The starting design is a nanobody that sits against helices and a neighbouring strand of a bacterial BolA family transcriptional regulator. Structures and effects on binding alike are computed rather than measured, each outcome reflecting how a predicted interface is judged.

The target sequence is: MDGKYIKDKLENIIPKTTAKVTGDGTHFEATIVSVAFEGKSTLERHKMVYSALQEEMVEDIHALSLKTFSPEEFNKE

The starting nanobody is: QLQLQESGPGLVKPSETLSLTCTVSGGPVNNPLYLWGWIRQPPGKGLEWIGDIDEIERTKYNPSLENRVTISVDTSKNQFSLKLSSVTAADTAVYYCARMSFDEEELKMEKVRGQGTLVTVSS

Backbone model:
Amino acid sequence: MDGKYIKDKLENIIPKTTAKVTGDGTHFEATIVSVAFEGKSTLERHKMVYSALQEEMVEDIHALSLKTFSPEEFNKE
Amino acid sequence: QLQLQESGPGLVKPSETLSLTCTVSGGPVNNPLYLWGWIRQPPGKGLEWIGDIDEIERTKYNPSLENRVTISVDTSKNQFSLKLSSVTAADTAVYYCARMSFDEEELKMEKVRGQGTLVTVSS
Repeated sequence: MDGKYIKDKLENIIPKTTAKVTGDGTHFEATIVSVAFEGKSTLERHKMVYSALQEEMVEDIHALSLKTFSPEEFNKE
Repeated sequence: QLQLQESGPGLVKPSETLSLTCTVSGGPVNNPLYLWGWIRQPPGKGLEWIGDIDEIERTKYNPSLENRVTISVDTSKNQFSLKLSSVTAADTAVYYCARMSFDEEELKMEKVRGQGTLVTVSS
């Protein structure tokens, strides 16, 4: 499992989403920007990410660190 | 300190219901930062996600199994359960219970898995 697979999965499942993913094969870090995160709490956003990666979280990913942004939030970075 | 222990019959007859319980030690099942799930590994195959349940008992199931799966929680016993109906030999697998945690301070998701229990579907 590499970060590109996770990036592609997130961008395909969650509409209008851009992700950058790095990791060592089992522990990953992701920065995710999505319109779908607008108005969502951190916990809700993380649950949306988990929902998109259910099989991968079971099969390959041991831990995933997340930075989640709406497009507006990310533009203020 | 967190422990997950699967329990239930190791042998189930075809067409019957597979029933497993996971006993959780080291924390309550009704925590909003946790999802509780079931996973299986058929012989010679990879791990397959079955489903999970959250702190308000909302469930989500693998579409390939959803017609046959029920996951439930018993907060008084600090347990959650799997029922898989109408089993066939294809349902023979090692079954694992698991916790998915969401840590808002460290901004990460982590999983912890039990040691697993073999369930054989056979006449």

Numbering runs sequentially along each chain and follows no antibody scheme. The binder's CDR3 pairs its backbone with target H62, L64 and L66 and lays side chains across target L43, H46, K47, Y50 and M57. CDR1 and CDR2 meet the same helical face, while the framework rests on target Q54, V58 and E59. Every replacement is made in the binder, on the best variant so far, called the working design.

R58K changes a CDR2 arginine that lies near the like charge of target K47. Predicted affinity is essentially unchanged, and the arginine stays. The lysine finds no lasting contact, and exchanging one positive side chain for another probably offers little here.

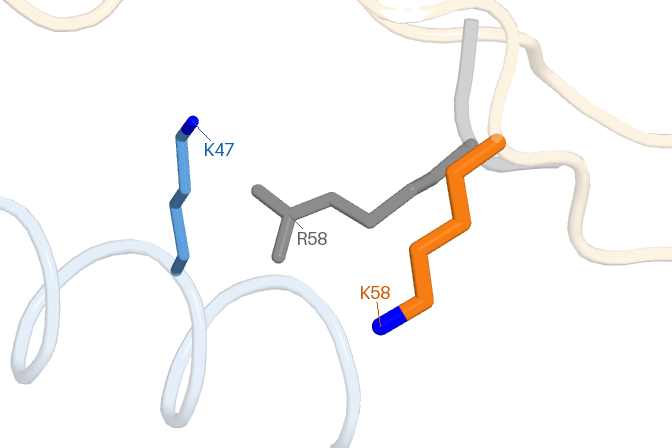
R58K is shown near target K47, with the old side chain gray, the new one orange and the target blue. Throughout, dashed lines are the polar contacts of just the one model drawn; the discussion ignores those that don't recur across predictions.

M109W replaces a CDR3 methionine that nestles among target H46, Y50, M57, L64 and L66 and shares a backbone hydrogen bond with L64. The design ranks lower and is set aside. It has no reliably predicted placement, perhaps because the rigid indole is too large for this recess.

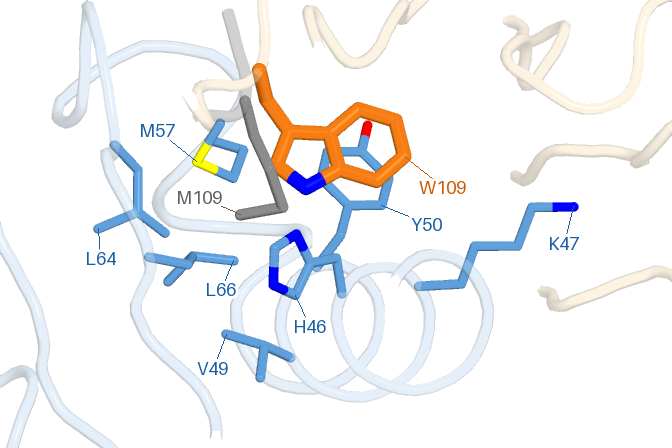
M109W is shown among target H46, K47, V49, Y50, M57, L64 and L66.

F102Y adds a hydroxyl to the CDR3 ring that lies across target L43, H46, K47 and Y50. Computed binding goes down, so phenylalanine remains. The binder's position becomes uncertain, and one possible cause is the cost of burying a polar group without a partner.

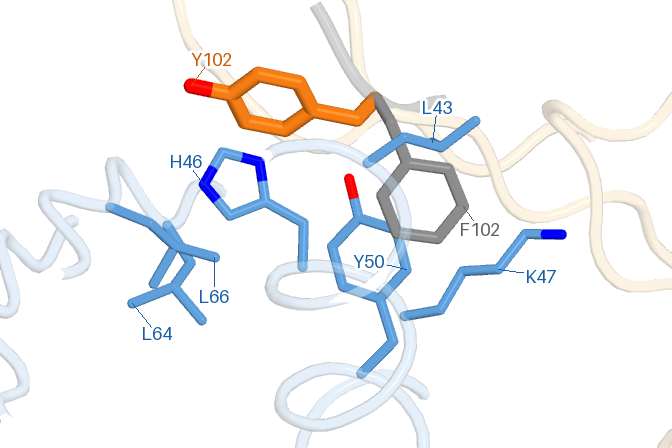
F102Y appears with target L43, H46, K47, Y50, L64 and L66.

L33F enlarges a CDR1 residue resting on target L43. The design ranks about level and is not adopted. The ring also meets L43, while binder K111 loses its backbone hydrogen bond to target H62. Leucine apparently supplies all the nonpolar surface this spot can use.

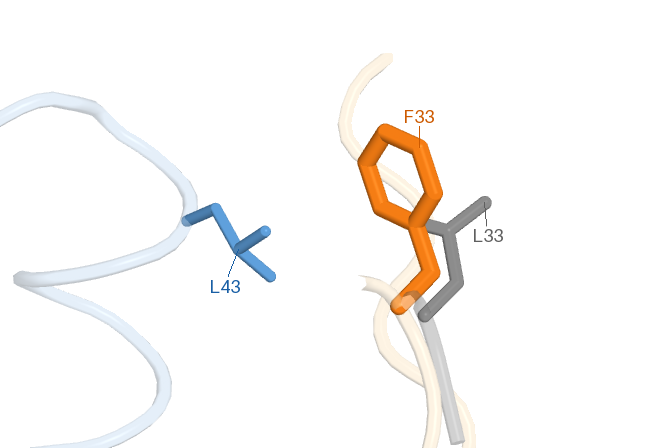
L33F is shown beside target L43.

D52F and E104V together remove the charges of a CDR2 aspartate that touches and hydrogen-bonds to target Y50 and a CDR3 glutamate that grazes target L43. The result is a poorer predicted binder, and neither is kept. No dependable pose emerges. Losing the bond to Y50 is a plausible cause, though the two effects cannot be separated.

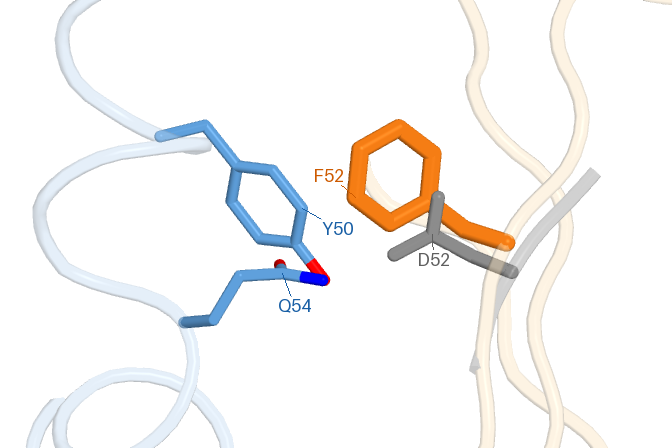
D52F is drawn with target Y50 and Q54.

L35S puts a small polar residue in place of a CDR1 leucine lying against target Y50. Predicted affinity increases, and this becomes the working design. Serine makes no persistent contact, but binder L47 and D103 gain backbone hydrogen bonds to target E59 and H46, respectively. Binder K108 leaves target S65, M109 leaves target H46, and K111 loses its bond to target V58. The interface may simply settle differently, as these contacts do not clearly explain the gain.

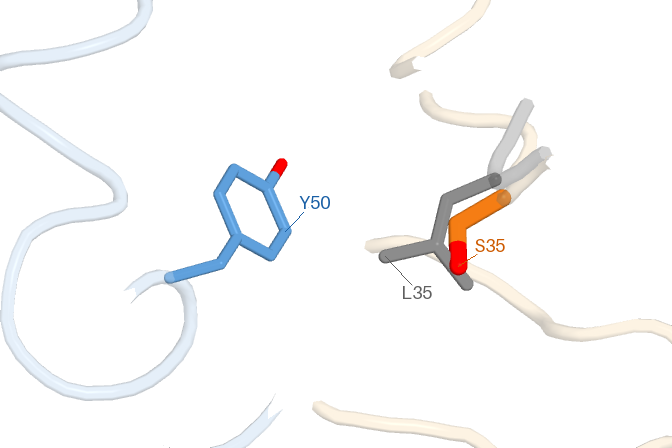
L35S is shown next to target Y50.

M100I and M109I alter two CDR3 methionines, the first touching target Y50 and M57 and the second now touching only M57. The design ranks higher, and both are carried forward. I100 stays on target Y50, while I109 reaches target H46, Y50, M57 and L66 and pairs its backbone with L64. Binder D52 gains a hydrogen bond to target Q54, and K108 and K111 recover target S65 and V58. The recent bonds from binder L47 and D103 disappear, as does the closeness of R58 to target K47. The stiffer, branched side chains may seat the loop better, but neither can be credited alone.

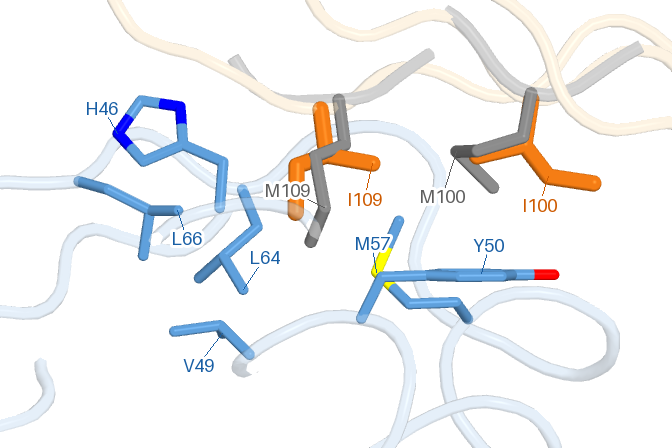
M100I and M109I appear among target H46, V49, Y50, M57, L64 and L66.

D52S and E55Y replace two acidic CDR2 residues: the aspartate bonded to target Y50 and Q54, and the glutamate forming a salt bridge with target K47. Computed binding falls sharply, and the pair is dropped. The binder cannot be placed with confidence. Serine is probably too short to reproduce the aspartate's bonds, and tyrosine lacks the charge for a salt bridge, so either or both may be responsible.

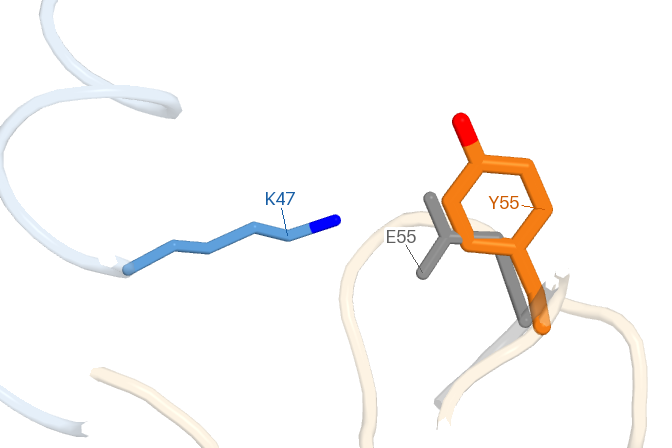
E55Y is shown near target K47, with the variant laid onto the earlier design's pose.

I100L moves the branch point of a CDR3 side chain that presses on target Y50. This is expected to hurt greatly, so isoleucine stays. With no trustworthy pose, contacts cannot explain the size of the loss. Since the two residues are isomers, shape probably matters more here than hydrophobicity alone.

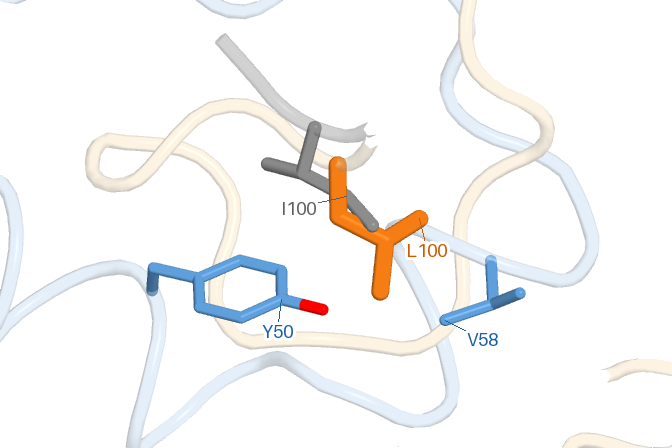
I100L is shown with target Y50 and V58, with the variant laid onto the earlier design's pose.

L33A shortens the CDR1 leucine that covers target L43. Predicted affinity decreases, and leucine is retained. Alanine has no stable contact, although binder E104 now lies against target L43 and bonds to its backbone. Taken with the phenylalanine variant, this suggests that position 33 needs enough reach to meet L43 and gains nothing from further bulk.

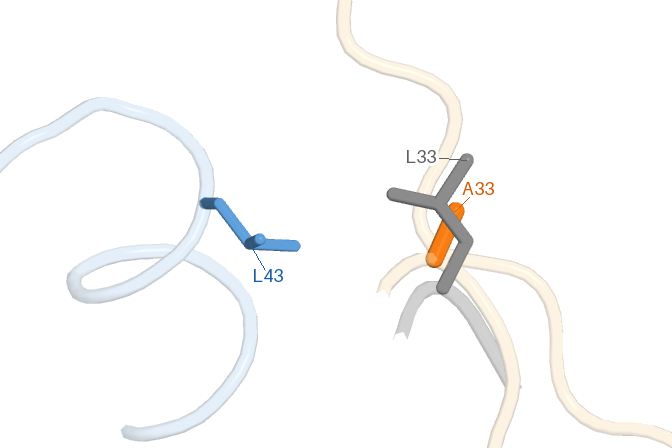
L33A is drawn beside target L43.

E110T changes a CDR3 glutamate that only brushes target H62 and A63. The design is a better predicted binder and becomes the working design. Threonine sits against target A63. Its branched side chain favors extended backbones, which may suit a segment running alongside the target's strand.

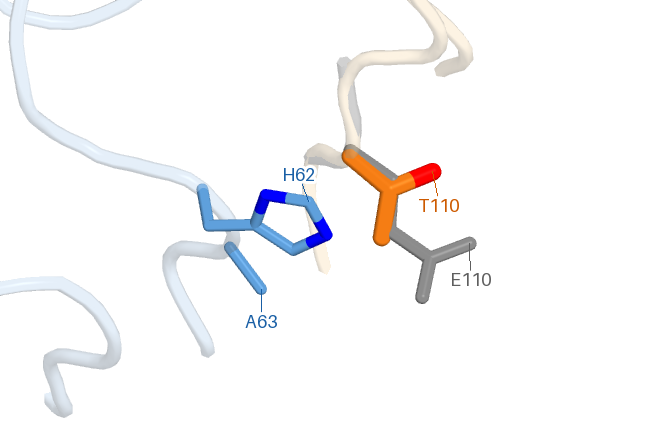
E110T appears with target H62 and A63.

E104M exchanges the CDR3 glutamate at the fringe of target L43 for an uncharged side chain of similar length. Computed binding goes up, and the replacement is kept. Methionine lies across target T42, L43 and H46, probably covering this part of the helix without the cost of stripping water from a carboxylate.

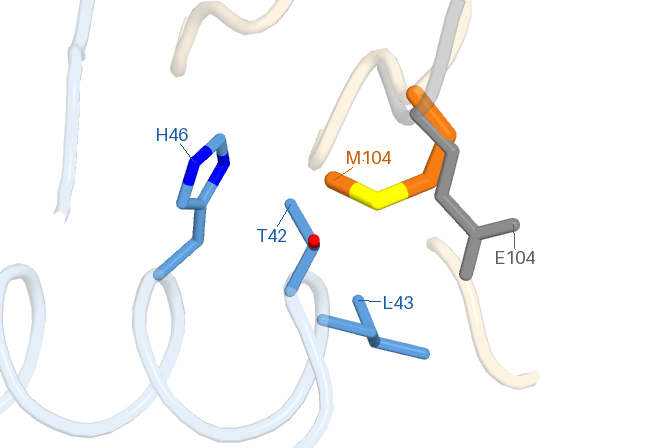
E104M is shown with target T42, L43 and H46.

S35I and K60S change a CDR1 serine that scarcely reaches target Y50 and a CDR2 lysine that hydrogen-bonds to target S51 and Q54 and leans on the latter. The pair is expected to help, and both enter the working design. I35 now rests on target Y50, while S60 keeps a bond to target Q54 and gives up S51. Isoleucine may fit where leucine fitted less well, or the shorter serine may ease the approach to the helix; their shares are unknown.

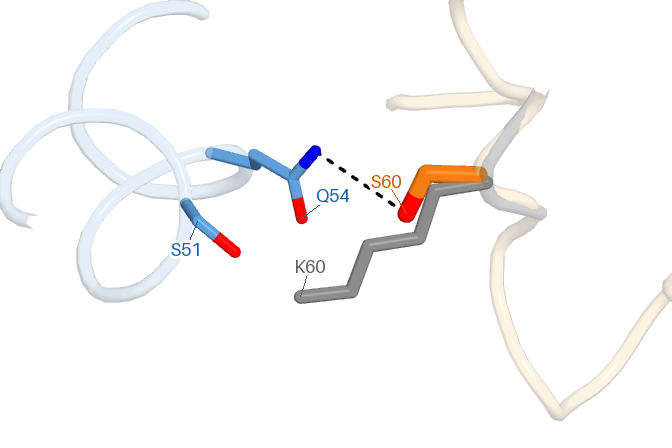
K60S is drawn with target S51 and Q54.

F102Q and K111W replace the CDR3 ring spanning target L43, H46, K47 and Y50 and the lysine bonded to the backbone of target M57 and V58. The design ranks far lower and is discarded. The binder adopts a different pose, in which Q102 has no consistent partner and W111 meets target Y50 and L64, pairing its backbone with L64. Removing both an aromatic anchor and a hydrogen-bonding amine probably undermines the earlier arrangement.

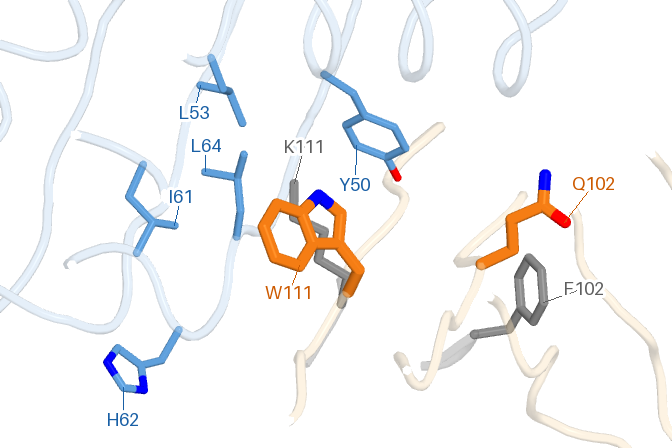
K111W and F102Q appear with target Y50, L53, I61, H62 and L64, with the old binder laid onto the new pose.

D52N neutralizes the CDR2 aspartate bonded to target Y50 and Q54, while M104F makes the CDR3 residue on target T42, L43 and H46 aromatic. Predicted affinity decreases steeply, and neither is retained. N52 still bonds to Y50 but loses its packing there and its bond to Q54, whereas F104 keeps the methionine's partners. New contacts from binder L47, I109 and K111 to target E59, H46 and V58, respectively, do not compensate. The missing carboxylate is a reasonable suspect, though the ring may also fit poorly.

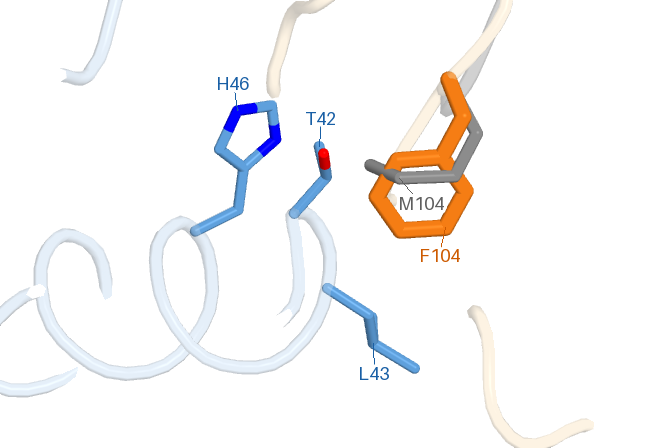
M104F is shown beside target T42, L43 and H46.

M104P substitutes proline for the same methionine on target T42, L43 and H46. The design is a poorer predicted binder, so methionine stays. Proline reaches only T42, although binder I109 picks up target H46. Shorter reach and a constrained loop backbone could both contribute.

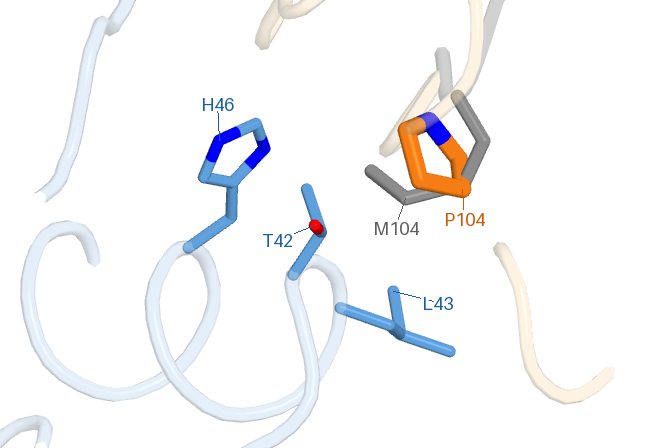
M104P is drawn with target T42, L43 and H46.

The best design of the series carries L35I, K60S, M100I, E104M, M109I and E110T relative to the start. It ranks far above the starting design, and its interface is predicted with confidence.

Its sequence is: QLQLQESGPGLVKPSETLSLTCTVSGGPVNNPLYIWGWIRQPPGKGLEWIGDIDEIERTSYNPSLENRVTISVDTSKNQFSLKLSSVTAADTAVYYCARISFDMEELKITKVRGQGTLVTVSS

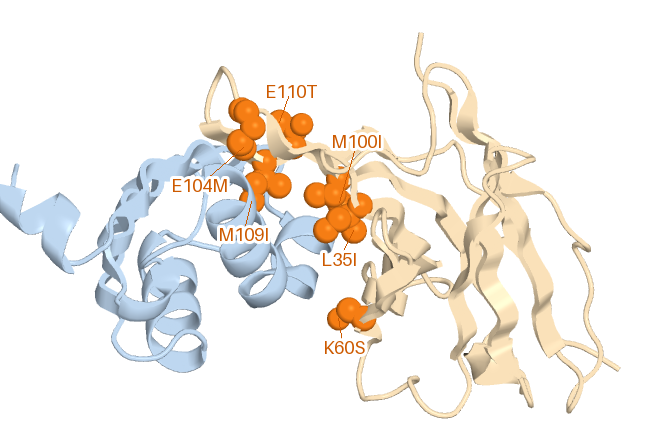
The whole final complex shows the target in pale blue, the binder in pale orange and the side chains that differ from the start as orange spheres.

Against this target, the predictions favor closely fitted nonpolar side chains around target Y50, supplied by binder I35, I100, F102 and I109, although the isoleucines are only ever introduced alongside another replacement. Near target L43, they favor a residue with leucine's reach at binder position 33 and a long, flexible, nonpolar one at 104. Along the target's strand, they favor backbone pairing by binder L107 and I109, with threonine at 110.

The preferred polar contacts run from binder D52 to target Y50 and Q54, binder E55 to target K47, binder S60 to target Q54, and binder K111 to the backbone of target M57 and V58. Every design that replaces binder D52, E55 or K111 ranks lower, though each contains a second change. The predictions also disfavor tryptophan at binder position 109, tyrosine at 102, leucine at 100, alanine at 33 and proline at 104, which suggests that this surface rewards matching shape and reach more than added bulk.